Substitutions in a minibinder against a plant DnaJ domain protein

The target is a chaperone DnaJ C-terminal domain-containing protein from Viridiplantae.

Target sequence: MRREGVDIHSDAEVSYVDAILGTQVKITTVDGPVELKIPAGTQPGTTLLMAKRGVPRLGQPGVRGNHQVHVRVTIPKSLSSEERKLVEELREVTAKAKVGPFRF

Starting binder, the first reference: MSKSKKREKVREFLEFIEELAEEEGLTVEEYEALKRLYIAAANNGKLSRRDEVIIKAIAKRFSPKDREFIEELLKEFMH

The two are predicted to dock like this:
């Protein structure tokens, strides 16, 4: 958790599967842990916002900065045999879907 | 609408989108587009086409109740 003025920045690592399907992650904030949804289809490097979860502005306690969460997506360097089979099947399904969008 | 009631509605909407940002996972850009939508509606202003596109895209992910509310606001700016 990094501070930049009244704003807070942190990283959230999600697996490629979780980035595709969507998930929820617990983010440590100045107010304690908060659940943040990572939407399905979240791209690597996406920044999500937790509004008013930053630091109160000096002299204006009702005014707070935000907490920005930088999403990092991990892709495994190796797969088990079973994982490889499932990913290969997913590739096959994805190829069929691309053929389907052509219309006239 | 009185000045006091207008401030109350703005505060209620801001609280709503603050919660929505965490519940739905909104980017900074998406959150700011929602803020501009409400400000435009409250002040009879205009919503940019860019903000309209952003809001339409994210509304598809919302709960039926939240989507209906946002889509109702958008109808005032569909032209």
């Amino acid at each position: 958790m990094r501070r930049e003025g009244v704003d807070i920045h942190s990283d959230a690592e999600v697996s490629y599967v979780d980035a595709i399907l969507g998930t929820q992650v617990k983010i440590t904030t100045v107010d304690g842990p908060v659940e943040l949804k990572i939407p399905a289809g979240t791209q690597p490097g996406t920044t999500l916002l937790m509004a008013k979860r930053g630091v109160p502005r000096l002299g204006q306690p009702g005014v707070r900065g935000n907490h920005q969460v930088h999403v990092r997506v991990t892709i495994p360097k190796s797969l088990s045999s079973e994982e490889r089979k499932l990913v290969e099947e997913l590739r096959e399904v994805t190829a069929k879907a691309k053929v389907g969008p052509f219309r006239f | 609408m009185s000045k006091s009631k207008k401030r109350e509605k703005v505060r209620e909407f801001l609280e709503f989108i603050e919660e929505l940002a965490e519940e739905e996972g909104l980017t900074v850009e998406e959150y700011e587009a929602l803020k501009r939508l409400y400000i435009a509606a409250a002040n009879n202003g205009k919503l940019s086409r860019r903000d309209e596109v952003i809001i339409k895209a994210i509304a598809k992910r919302f709960s039926p109740k939240d989507r209906e509310f946002i889509e109702e606001l958008l109808k005032e700016f569909m032209h």

All structures and changes in binding described here come from prediction, not measurement.

What happens with Y31→H, in the binder's second helix?

Result: predicted affinity falls sharply. Y31 rests against the target's L49 and A51, whereas the histidine variant cannot be placed reliably on the target. A smaller, more polar ring probably covers this nonpolar patch less well.

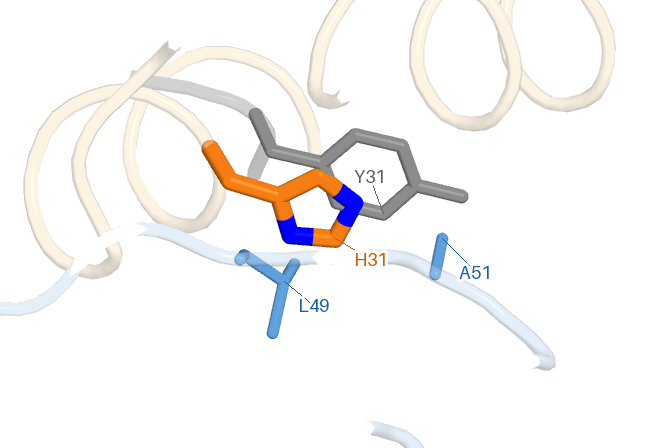
Y31→H beside target L49 and A51, with the old side chain gray, the new one orange and target residues blue. Only one of the repeated predictions is pictured each time, with dashes for its possible hydrogen bonds; the text counts only contacts that most of the models share.

How does E22→Y, in the binder's first helix, compare with the reference?

Result: predicted affinity is lower. E22 lies against target M50, forms a salt bridge with R53 and shares a backbone hydrogen bond with K37. With tyrosine, the binding arrangement becomes uncertain, perhaps because the site has too little room for a rigid ring.

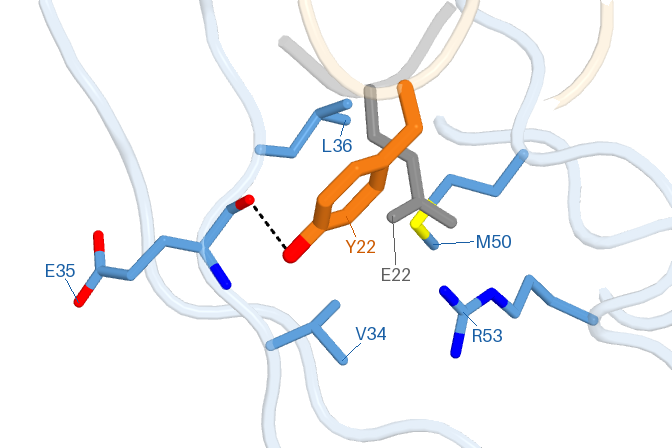
E22→Y with target V34, E35, L36, M50 and R53.

What does L26→V do in the loop between those helices?

Result: predicted affinity falls steeply, and no dependable complex emerges. L26 makes a backbone hydrogen bond with L49, in a target strand. Valine has the same backbone groups, so the side chain may matter by shaping the loop that presents them.

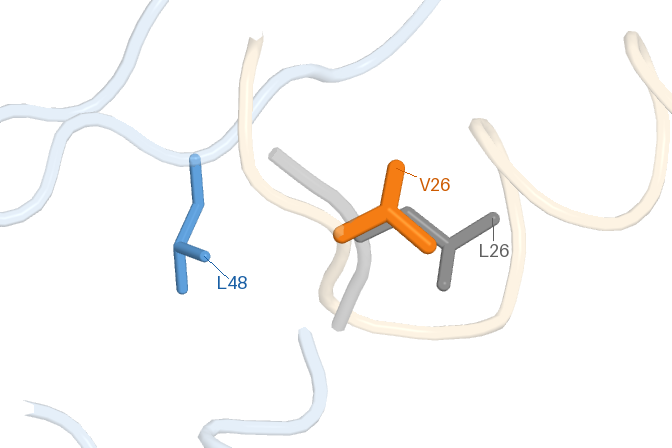
L26→V near target L48.

What follows from R61→W, in another binder loop?

Result: predicted affinity is much lower. R61 leans on P39 in a target loop, while the variant has no well-defined position on the target. Tryptophan can pack against proline, but here it may be a poor stand-in for a long, flexible side chain.

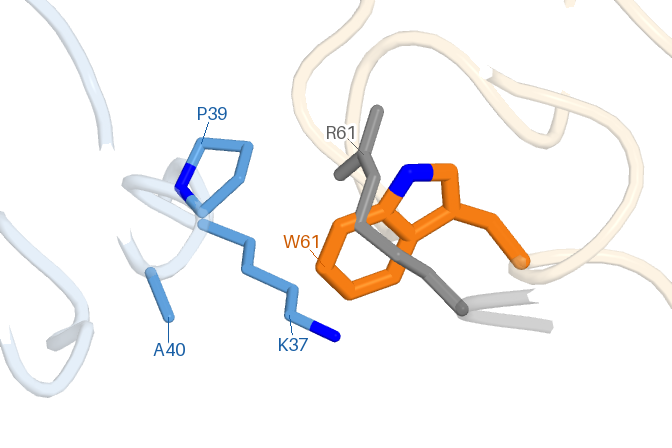
R61→W with target K37, P39 and A40.

And R61→K at the same position?

Result: predicted affinity falls. Lysine keeps the positive charge but does not stay in contact with target P39 or any other target residue. Charge alone seems insufficient, and arginine's reach and flat guanidinium group may be what suit the proline.

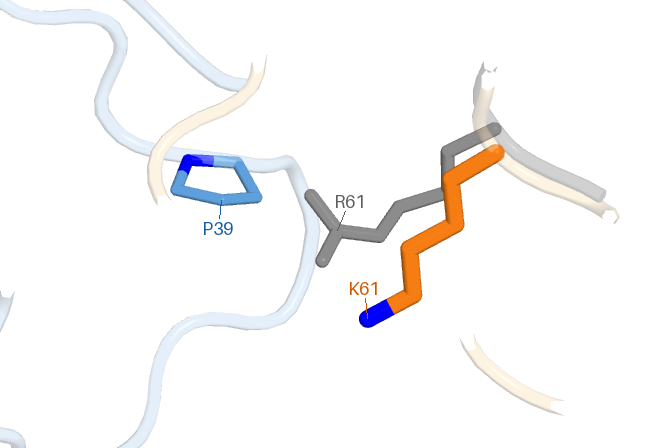
R61→K next to target P39.

How does the binder fare with Y31→E?

Result: predicted affinity drops by a wide margin, and the modelled placement is unreliable. Glutamate replaces the ring that covers target L49 and A51 with a charged group, which is likely costly to bury against nonpolar side chains.

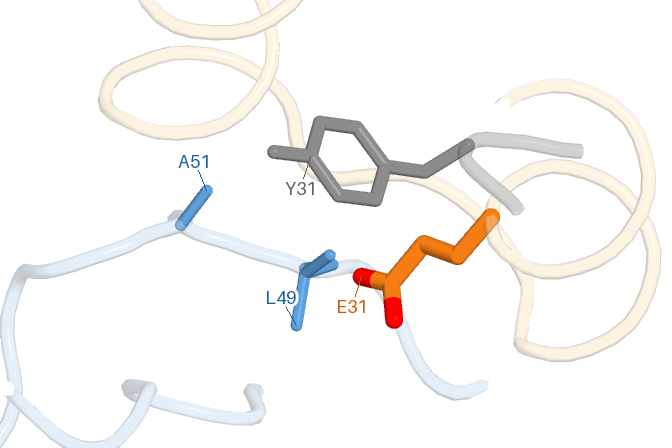
Y31→E with target L49 and A51, the variant overlaid on the earlier design's pose.

What is the effect of L26→G in the binder?

Result: predicted affinity is far lower, with no trustworthy binding arrangement. Glycine could in principle still make the backbone hydrogen bond to target L49. Together with valine, it suggests that leucine's size and shape help hold the loop in position.

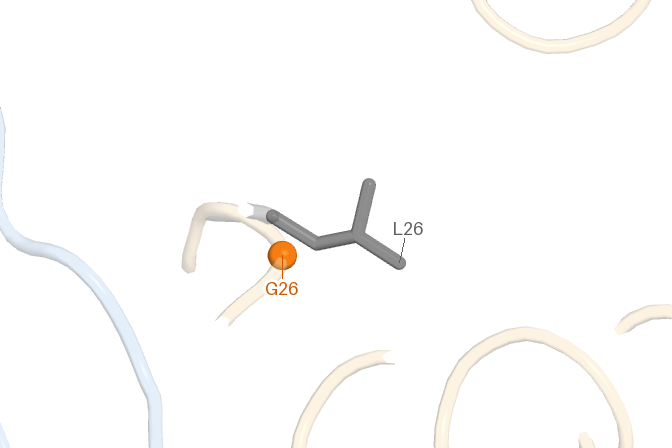
L26→G, with no target residue near enough to draw.

What about F69→R, in the binder's fourth helix?

Result: predicted affinity rises, and this variant becomes the reference. Neither phenylalanine nor arginine makes a lasting contact with the target here, so the interface contacts do not explain the gain.

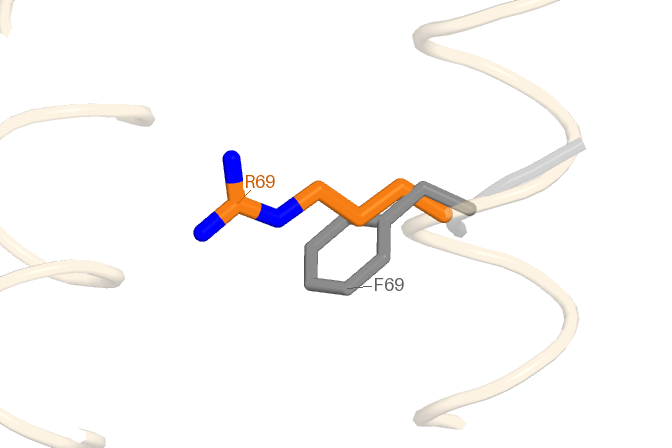
F69→R, with no target residue in drawing range.

With R69 in place, what does E22→V do to the binder?

Result: predicted affinity is higher, and the reference now carries both R69 and V22. Valine gives up the salt bridge to target R53 but packs against that residue, keeps the contact with M50 and adds one with V34. The backbone hydrogen bond to K37 survives, although binder E18 loses its packing on target A51. A compact nonpolar group seems to suit this partly hydrophobic site better than a charge or a large ring.

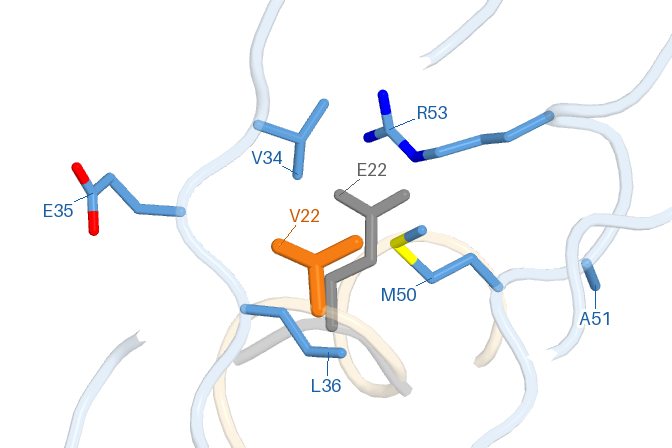
E22→V among target V34, E35, L36, M50, A51 and R53.

How does Y31→L in the binder compare with this reference?

Result: predicted affinity falls sharply. Leucine still meets target L49 but no longer reaches A51. Given histidine and glutamate as well, the position appears to need more than hydrophobicity, probably a ring broad enough to span both residues.

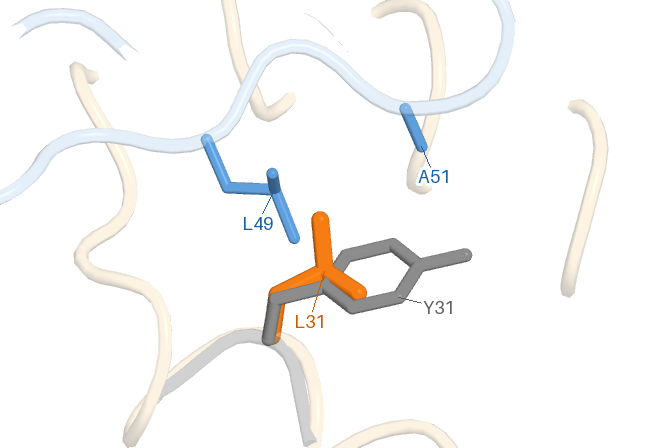
Y31→L beside target L49 and A51.

What comes of L14→E, in the binder's first helix?

Result: predicted affinity is essentially unchanged, and L14 stays. Leucine has no persistent target contact, and glutamate only grazes target K52. Bringing opposite charges near each other does not necessarily produce a salt bridge.

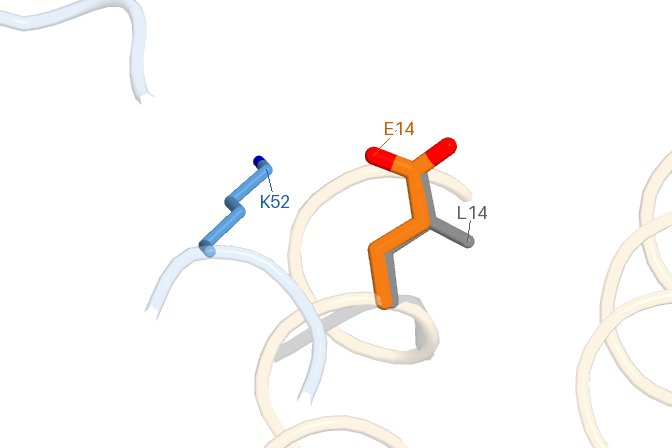
L14→E near target K52.

What does K56→R do in the binder's third helix?

Result: predicted affinity is lower. Neither residue holds a contact with the target, yet binder V22 loses its packing on target R53, and binder V28 loses both its packing and its backbone hydrogen bond with target T47. The substitution may shift how the binder sits, by a route the contacts do not reveal.

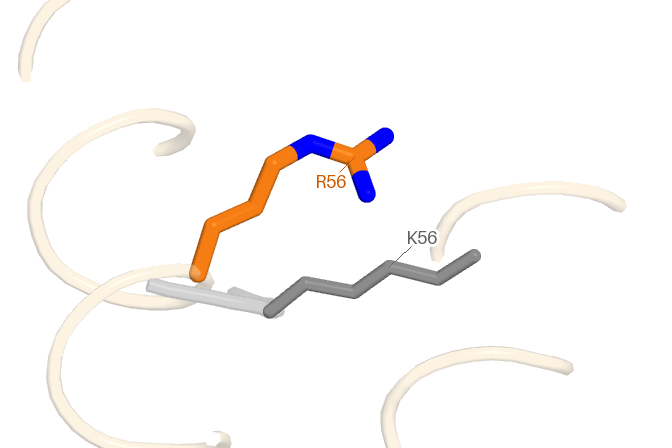
K56→R, with no target residue close enough to show.

How does the design respond to A40→S, in the binder's second helix?

Result: predicted affinity stays about level, and the reference keeps A40. Neither small side chain engages the target consistently, so the added hydroxyl seems to matter little.

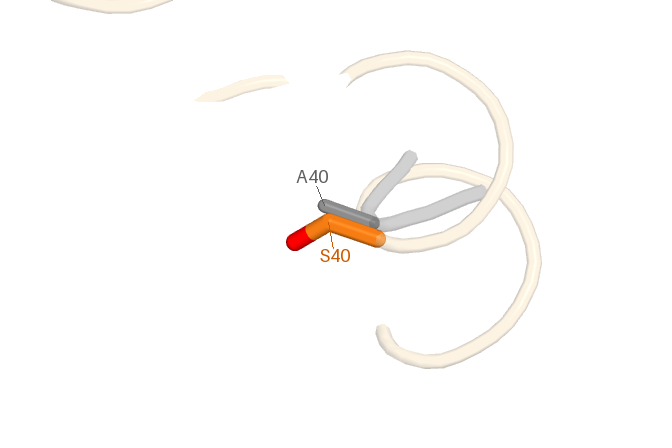
A40→S, with no target residue nearby to draw.

What happens with E24→A, at the end of the binder's first helix?

Result: predicted affinity falls. E24 forms a salt bridge with target K37, whereas alanine merely brushes K37 and P39. Binder V28 also loses its hydrogen bond and packing with target T47. The charge pair may therefore help keep the neighboring stretch of the binder seated.

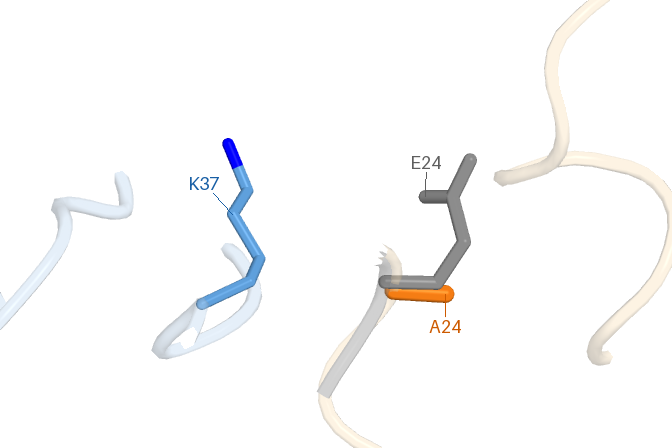
E24→A facing target K37.

Where does V22→M leave the binder?

Result: predicted affinity is lower. Methionine retains valine's contacts with target V34, M50, R53 and K37 and adds L36, while binder V28 gains packing on target Q68. These added contacts do not account for the decline. One inference, consistent with tyrosine too, is that a short side chain fits best, and methionine's flexibility may also cost something on binding.

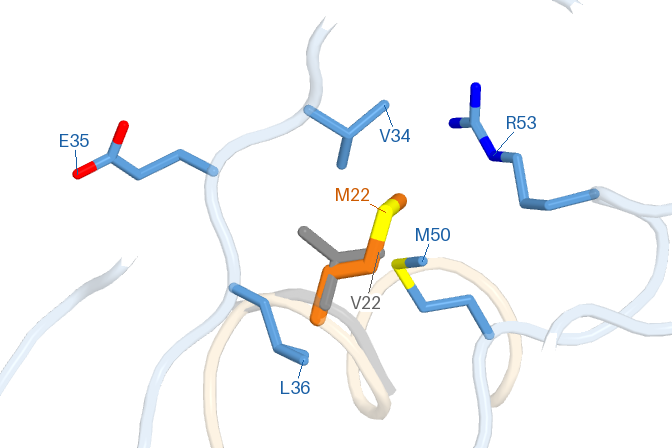
V22→M among target V34, E35, L36, M50 and R53.

What is the outcome of G25→Y, in the loop after the binder's first helix?

Result: predicted affinity falls greatly, and the binder's placement becomes doubtful. G25 sits in light contact with target L36, K37, P39 and L48. There is probably no room for a ring, and the turn may also rely on backbone angles that glycine adopts most easily.

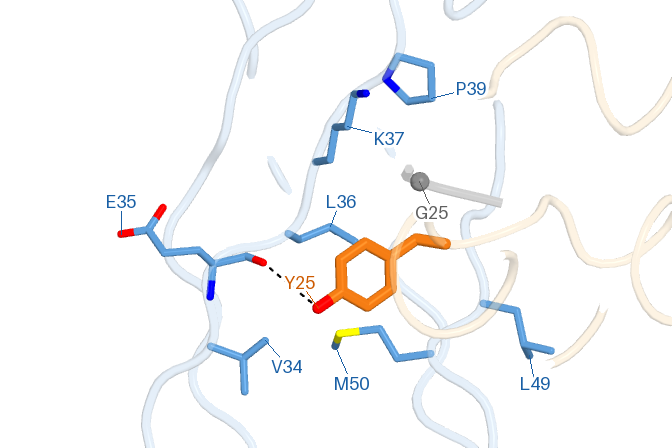
G25→Y with target V34, E35, L36, K37, P39, L49 and M50.

And L26→K, one step along the binder's loop?

Result: predicted affinity is much lower. The reference's backbone hydrogen bond to target L49 gives way to a complex that cannot be modelled with assurance. Lysine has length but is charged and unbranched, so all the substitutions here suggest that the loop depends on leucine's particular nonpolar shape.

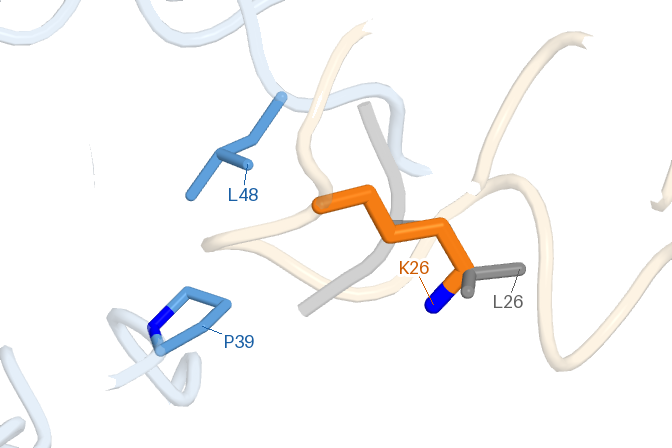
L26→K with target P39 and L48, the variant superimposed on the earlier design's pose.

What does M78→V do near the binder's C-terminus?

Result: predicted affinity falls. Neither side chain stays in touch with the target, and the contacts offer no explanation.

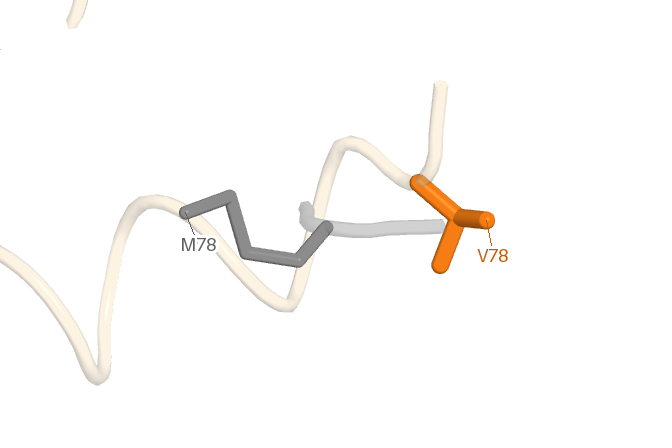
M78→V, with the old binder overlaid on the new pose and no target residue close enough to draw.

How does T27→V, just before the binder's second helix, compare?

Result: predicted affinity is lower. Both residues pack against target T46, so the contacts leave the difference unexplained. Valine has nearly threonine's shape but lacks its hydroxyl, which might cap the start of the helix.

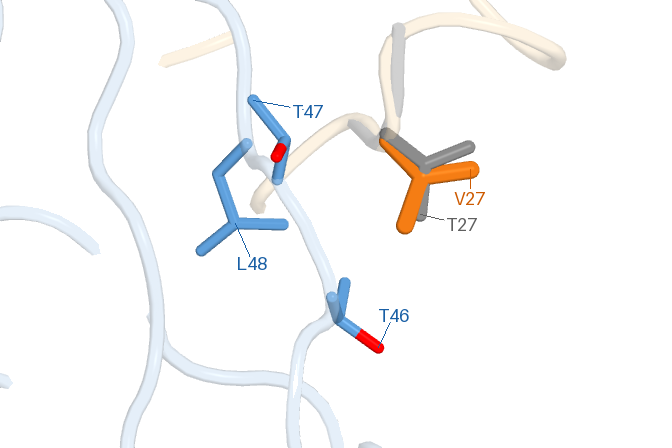
T27→V with target T46, T47 and L48.

The best design overall carries F69→R and E22→V. Its predicted affinity is much higher than that of the starting binder, and its interface is modelled with confidence.

Final sequence: MSKSKKREKVREFLEFIEELAVEEGLTVEEYEALKRLYIAAANNGKLSRRDEVIIKAIAKRFSPKDRERIEELLKEFMH

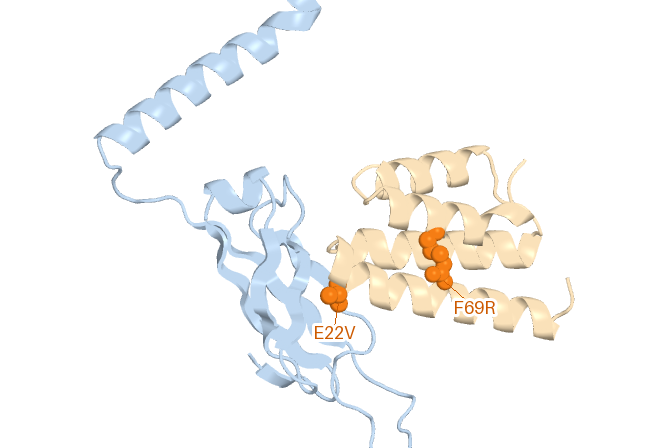
The final complex, with the target pale blue, the binder pale orange and the side chains that differ from the start as orange spheres.

Against this target, the predictions favor a binder that meets exposed strands with backbone hydrogen bonds, from binder V22 to target K37, L26 to L49 and V28 to T47. Around these, they favor a compact nonpolar side chain at binder position 22 against target V34, M50 and R53, and tyrosine at 31 across target L49 and A51. The connecting loop fares best with glycine at 25, leucine at 26 and threonine at 27.

The modelled interface also pairs acidic binder residues with target lysines, E24 with K37 and the untested E18 with K52, and lays binder R61 against target P39. Away from the target, the predictions prefer R69, K56 and M78 in the binder, for reasons that remain unclear, and are indifferent to the substitutions tried at 14 and 40.

They disfavor large side chains at binder positions 22 and 25, smaller ones at 31, removal of the charge at 24 and every tested replacement of L26 or R61. Neither a chemically similar residue nor an added contact is enough to ensure that predicted affinity holds.